# Exploring a minibinder interface on a family I36 peptidase inhibitor

The surface this binder covered was a patch of β-strands and adjoining loops, where aromatic side chains lay among charged ones. It belonged to a *Nonomuraea* protein of peptidase inhibitor family I36, and the sequence shown may be just one domain of it.

Target: MNLSRSTAVALAAIAMTGPLLSTAGPAAARSASAWNCTSLSGSSDSTSDKGGRDVWAECHKGNEWVRAYFRAYKETLELEDHHGSDPNSVVAYLTVAGVGTARFEGAGLRDRSYDEGKAVSVKVCTSDSSTKVCHTQGGGRT

Starting 66-residue minibinder: MKEELIKEFEANMKYPLPPPRLSFMKKVREFVKKDPKEGKELAEELIKKAKEPYYFAQLKKVLKEI

Folding the sequences together gives this model.
Amino acid sequence: MNLSRSTAVALAAIAMTGPLLSTAGPAAARSASAWNCTSLSGSSDSTSDKGGRDVWAECHKGNEWVRAYFRAYKETLELEDHHGSDPNSVVAYLTVAGVGTARFEGAGLRDRSYDEGKAVSVKVCTSDSSTKVCHTQGGGRT
Amino acid sequence: MKEELIKEFEANMKYPLPPPRLSFMKKVREFVKKDPKEGKELAEELIKKAKEPYYFAQLKKVLKEI
């Protein structure tokens, strides 16, 4: 009768925990082909607008890349789309503190006028599709 | 050696691809480490040719660190 409590030993079904680790194989392949949105993104002081800061968000996968680049000088946003394997357009969002967020679709240069001294962030997305990868980069200033 | 890096940078500006940007800046930092005086001259020349914000930011950082 006391050995019937050894039914806790039948918890050997816990051995199922092993299979979860064995399914991690795709991670290595994905890291080799994954989008990198950090290594080339950044911000820096503007060379032409004292007190302003430029900010850019860039994602790349191999030789394909997209970028949203805010320059404090003249307050321009430039989108580049070098993601030729995906026919959908690059998307970016420009967020200016106290103003809000604007959405832009497709490569090109845009002008906007803002008060100086506002914090700026940019977000770039690889496309406007459900498989998109996005990155937000802060550190800009009008 | 310095001239070879300048030629490589000019090619990178003509056909800008992401992997060469990262690998090239590693080469610049290695050159500066071996020869800081010539490395400063290199970085000053490259920043004049840069067409990408990444390079502007990284080269300015290199100059500040020398």

Every structure and outcome here reflects a computed view of the interface, and none was measured at the bench.

The binder met the target through helices 2 and 4 and the loop leading into each. Each round introduced mutations into the template, meaning the best design so far, and was judged against it.

## Round 1: P20N + I66V

Binder P20 sat in helix 2 and I66 at the C-terminus, neither in lasting contact with the target. The predicted call on P20N + I66V was a large loss of binding.

The variant could not be placed reliably on the target and was dropped. Contacts did not explain this, though losing a proline may have loosened the start of helix 2.

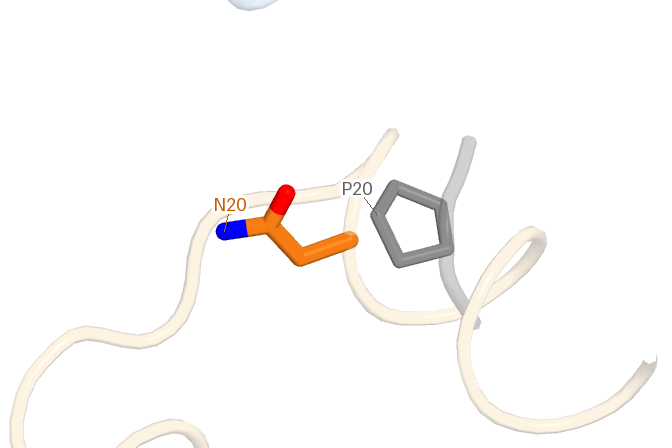
Binder P20N, with no target residue near enough to draw; close-ups show old side chains in gray, new ones in orange and target residues in blue. Each close-up shows one of several predicted models, with close polar atoms joined by dashes; the text goes by what most predictions agree on, which may be fewer bonds.

## Round 2: E52Q + K60R

Binder E52, in the loop before helix 4, formed a salt bridge with target R67, while K60 in that helix grazed target S44 and D45. Applied to the template, E52Q + K60R yielded a much looser binder in the prediction.

No dependable binding mode emerged. Glutamine has roughly the shape of glutamate without its charge, so the lost salt bridge was a plausible cause, although K60R may have contributed.

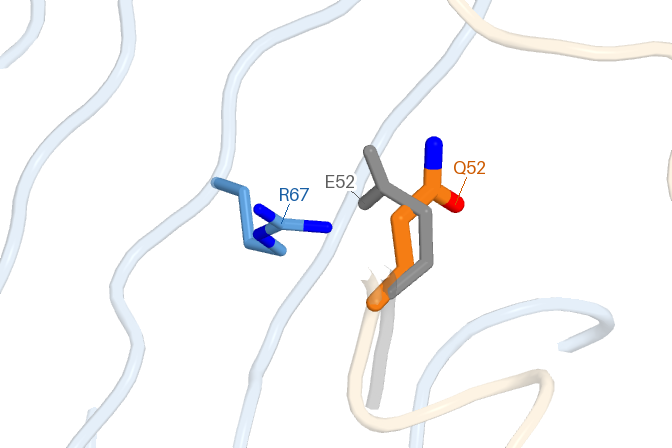
Binder E52Q beside target R67, with the variant laid onto the template's pose.

## Round 3: Y15N + L17P

In the binder loop before helix 2, L17 rested against target N63, while Y15 had no regular partner. The Y15N + L17P variant was predicted to be far less able to bind.

Its position on the target was uncertain. Proline at 17 would remove the leucine side chain and constrain an already proline-rich backbone, perhaps misplacing the helix that followed.

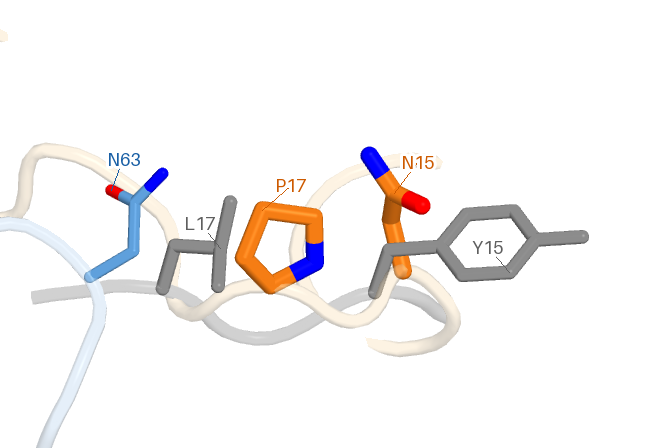
Binder L17P and Y15N with target N63, superposed on the template's pose.

## Round 4: P18M + E52Y + P53K + A57N

Binder P18 in helix 2 nestled against target H60, N63 and W65, and binder E52 paired with target R67. In helix 4, P53 lay on target W56, R67 and Y69, and binder A57 also met that tryptophan. With P18M + E52Y + P53K + A57N made, binding was likely to be much poorer.

The complex had no convincing arrangement. Proline rings fit well against aromatic side chains, and a lysine near target R67 invites repulsion, but the blame could not be divided among these mutations.

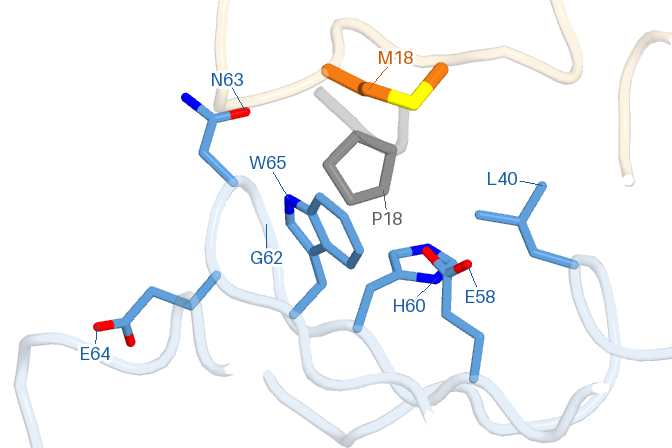
Binder P18M, overlaid on the template's pose, among target L40, E58, H60, N63 and W65.

## Round 5: R21L + P53I

Binder R21 in helix 2 leaned on target L40 and formed a salt bridge with target E58, close to the like charge of target R67. Binder P53 covered target W56, R67 and Y69. R21L + P53I was expected to make a far poorer binder than the template.

No trustworthy placement was found. Any relief from separating the arginines was apparently outweighed by losing the salt bridge, the proline's compact fit, or both.

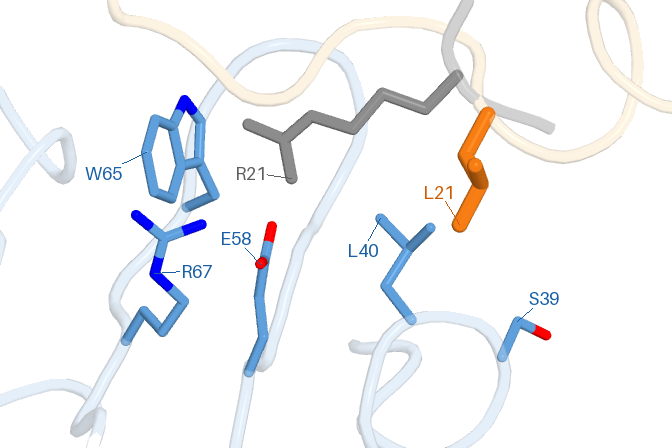
Binder R21L on the template's pose, with target S39, L40, E58, W65 and R67.

## Round 6: R21Q + E52S

Binder R21 and E52 were the charge partners of target E58 and R67, respectively. R21Q + E52S yielded a binder modelled to grip much less firmly, leaving the starting design as the template.

The variant settled into no clear orientation. Both replacements were polar but neutral, suggesting that hydrogen-bonding ability could not stand in for complementary charge here.

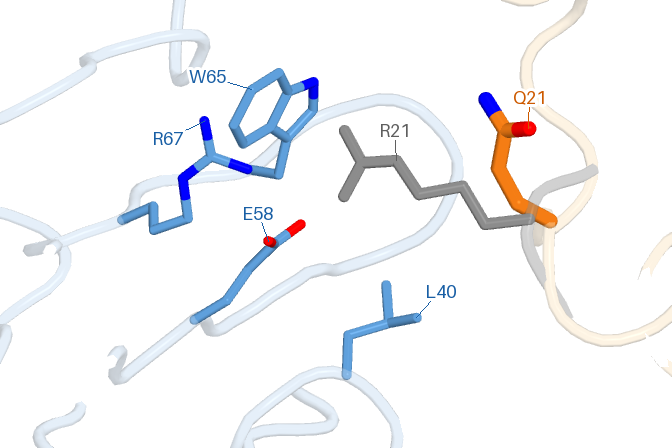
Binder R21Q, laid onto the template's pose, near target L40, E58, W65 and R67.

## Round 7: P19G + E30A + E65S + I66V

Binder P19 in helix 2 touched target G62. Binder E30 in the same helix, E65 in helix 4 and the terminal I66 made no persistent contact. For P19G + E30A + E65S + I66V, the predicted call was enhanced binding, and this became the template.

None of the new residues engaged the target steadily, but the backbone of binder P16 gained a hydrogen bond to target W65. Glycine may have let the neighbouring loop adjust, although its effect was not isolated.

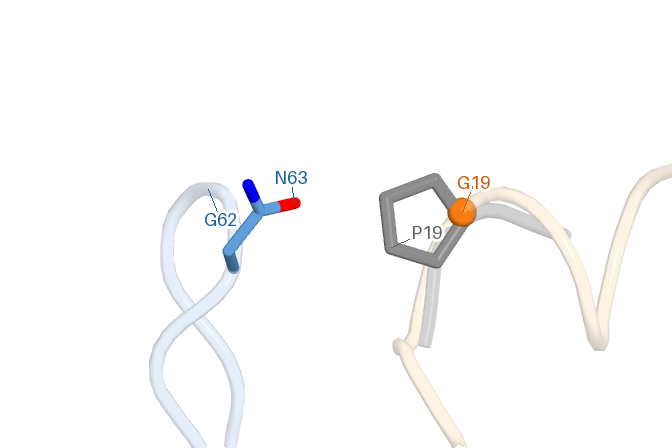
Binder P19G beside target G62 and N63.

## Round 8: E52Q + Y54L

Binder E52 bridged to target R67, and Y54 in helix 4 lay against target L40. Applied to the new template, E52Q + Y54L gave a far looser computed binder.

It had no reliable docking position. Leucine kept hydrophobic character but lacked tyrosine's broad ring, and glutamine gave up the charge; either loss could have mattered.

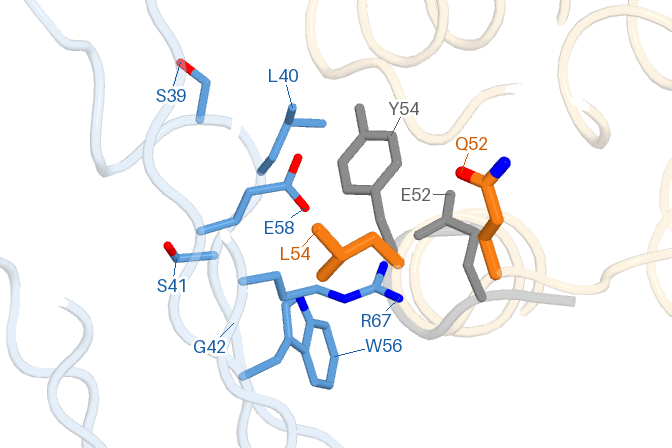
Binder Y54L and E52Q on the template's pose, with target residues including L40, W56, E58 and R67.

## Round 9: E52Y + Y54H

The same binder positions changed again, E52 opposite target R67 and Y54 against target L40. The E52Y + Y54H variant was expected to be much less able to bind.

The binding geometry was unresolved. Tyrosine can stack against arginine, but any such benefit seemingly fell short of replacing the salt bridge while position 54 held a smaller, more polar ring.

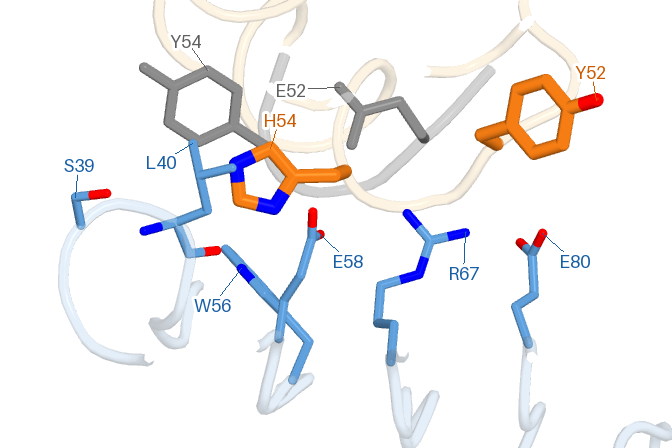
Binder Y54H and E52Y with target S39, L40, W56, E58, R67 and E80.

## Round 10: Y15N + K60Q

Binder loop residue Y15 had no settled target contact, and K60 only brushed target S44 and D45. With Y15N + K60Q made, predicted binding was better, and both mutations were carried forward.

Binder N15 remained unengaged, and Q60 just reached target S44, so the contacts offered little explanation. Tolerance of Y15N here did point to L17P as the likelier problem in round 3.

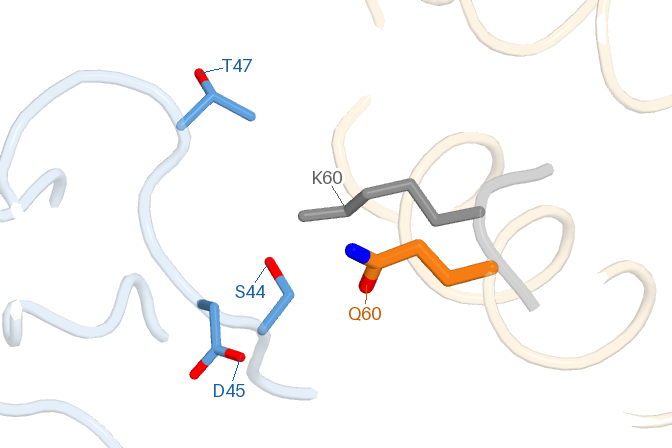
Binder K60Q near target S44, D45 and T47.

## Round 11: P18N + Y54H

Binder P18 fitted against target H60, N63 and W65, while binder Y54 covered target L40. P18N + Y54H was computed to be a much poorer binder than the template.

Binder N18 touched target H60 and G62 and hydrogen-bonded to the backbone of target G62 and E64, while H54 stayed on target L40. Binder R21 picked up target W65, and binder L22 exchanged target S39 for H60. The new bonds may not have repaid the cost of burying polar groups where proline and tyrosine had fitted.

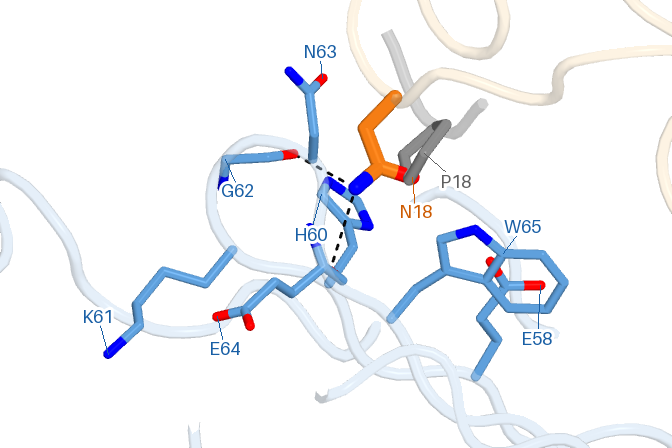
Binder P18N among target residues including H60, G62, N63, E64 and W65.

## Round 12: P16Q + E52V + Y54H + F56L

Binder P16 skimmed target W65, E52 paired with target R67, and Y54 and F56 in helix 4 rested on target L40 and T47, respectively. P16Q + E52V + Y54H + F56L yielded a far weaker predicted grip.

The binder shifted. Its Q16, V52 and L56 held no steady contacts, and H54 only grazed target W65. Removing several supports around helix 4 together probably let it slip.

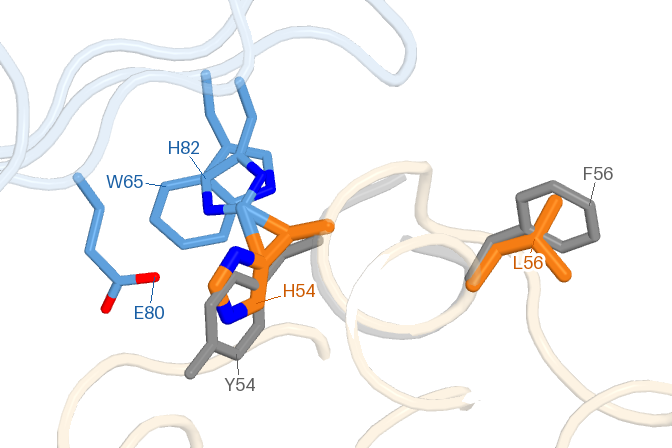
Binder Y54H and F56L with target W65, E80 and H82, the old binder laid onto the new pose.

## Round 13: L22F + Y54Q

Binder L22 in helix 2 lay against target S39 and L40, sharing the latter with binder Y54. The predicted call on L22F + Y54Q was sharply reduced binding.

Binder F22 kept the same partners. Q54 still touched target L40 and added hydrogen bonds to its backbone and to target E58. Such bonds compete with water and may have been worth less than the aromatic packing, though the bulk of F22 could also have hurt.

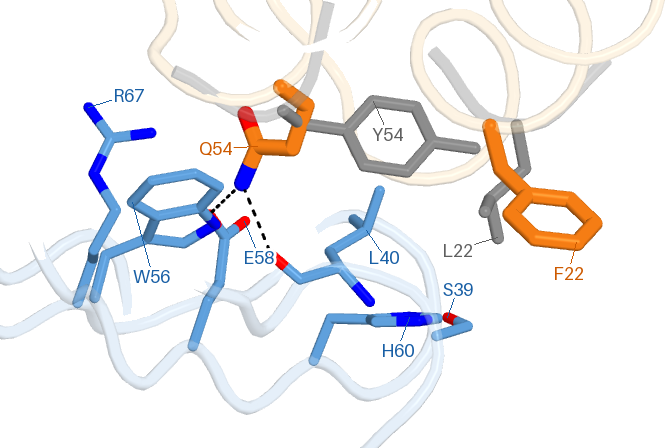
Binder Y54Q and L22F with target S39, L40, W56, E58, H60 and R67.

## Round 14: R21V + Y54W

Binder R21 and Y54 both pressed on target L40, with R21 also bridging to target E58. Applied to the template, R21V + Y54W produced a much looser modelled binder.

Binder V21 scarcely reached target L40, and the salt bridge was gone. W54 kept its packing and hydrogen-bonded to the backbone of target S39. Either this could not offset the missing arginine, it seemed, or the larger ring carried its own cost.

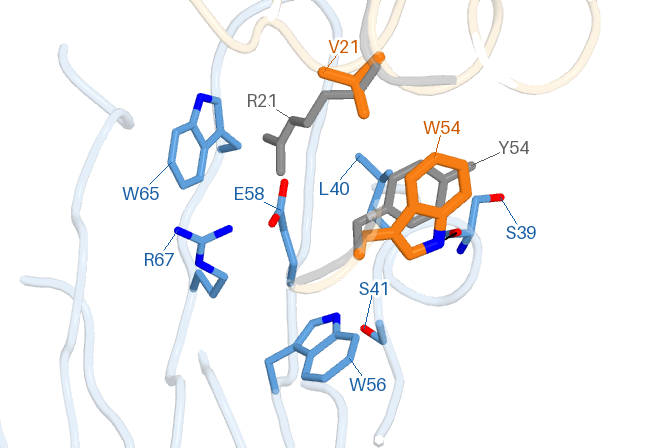
Binder Y54W and R21V with target residues including S39, L40, E58 and R67.

## Round 15: L17S + L22H

Binder L17 met target N63, and binder L22 met target S39 and L40. The L17S + L22H variant was predicted to be far less capable of binding.

Binder S17 made only glancing contact with target W65, and H22 had no consistent partner. The more polar replacements apparently failed to supply the leucines' packing against the target loops.

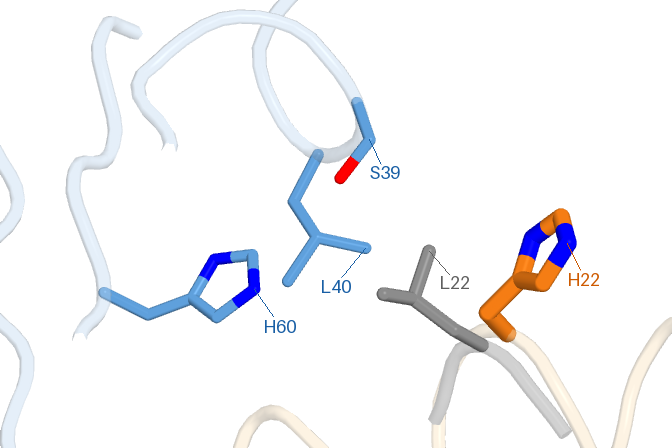
Binder L22H near target S39, L40 and H60.

## Round 16: F9L + M13E

Binder F9 and M13 lay in helix 1, without sustained target contact. With F9L + M13E made, binding was expected to be better, and the variant became the template.

Neither new residue engaged the target. Binder E52 now lay near the like charge of target E58, which hardly explained a gain. An indirect effect on the binder's helix packing was possible.

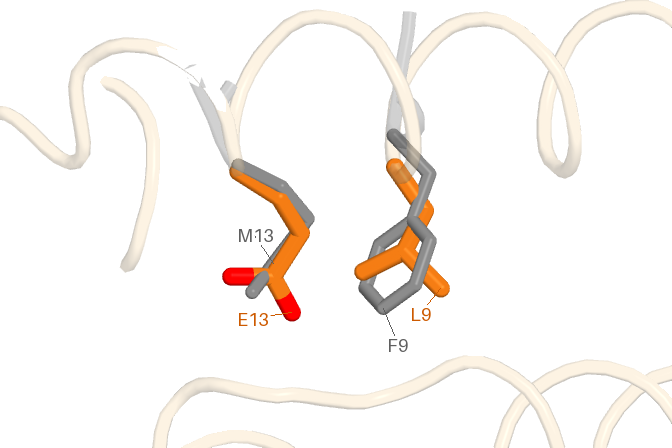
Binder F9L and M13E, with no target residue close enough to draw.

## Round 17: L22W + Q60R

Binder L22 sat against target S39 and L40, while Q60 lightly touched target S44 and D45. L22W + Q60R was predicted to make a far poorer binder than the template and was set aside.

Binder R60 gained a hydrogen bond to target S44 and a salt bridge with target D45, but W22 retained only target S39. Tryptophan may have been too bulky to fit against target L40. Arginine at 60 was not cleared either, having also featured in round 2.

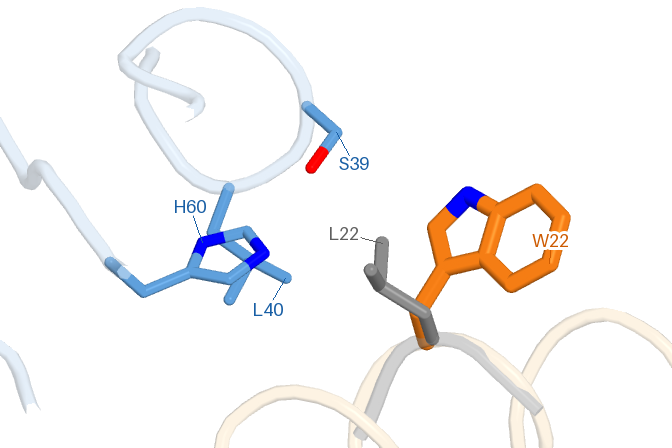
Binder L22W beside target S39, L40 and H60.

## The final design and what the target wants

The best design came from round 16 and carried F9L + M13E + Y15N + P19G + E30A + K60Q + E65S + I66V. It was predicted to bind far better than the start, with a confidently modelled interface.

Final sequence: MKEELIKELEANEKNPLPGPRLSFMKKVRAFVKKDPKEGKELAEELIKKAKEPYYFAQLQKVLKSV

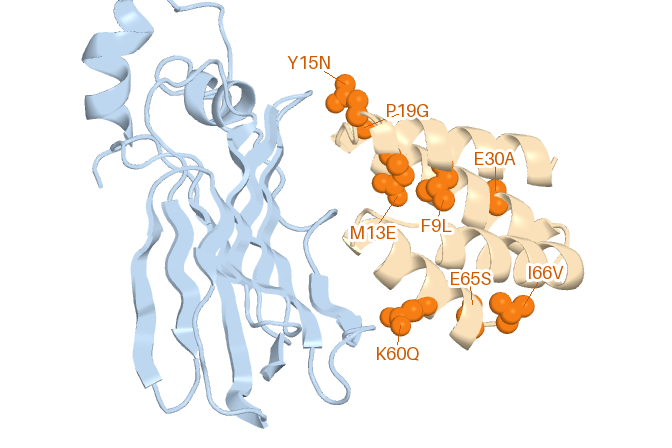
The final complex, with the target pale blue, the binder pale orange and side chains that differ from the start as orange spheres.

The predictions favored complementary charges, with binder R21 facing target E58 and binder E52 facing target R67. Around these, they favored compact prolines against aromatics: P18 on target H60 and W65, and P53 on target W56 and Y69. Target L40 was best served by a medium-sized aliphatic residue at binder position 22 and tyrosine at 54. Binder L17, F56 and A57 completed the nonpolar packing on target N63, T47 and W56, respectively.

The predictions disfavored variants that neutralized the salt bridges, replaced P18 or P53, or changed the size or polarity of the residues around target L40, even when new hydrogen bonds appeared. Variants replacing binder L17 or P20 also fared badly. Since mutations always came in groups, these preferences remain inferences. The computed gains came from keeping the central contacts and varying positions at the rim of the interface or away from it.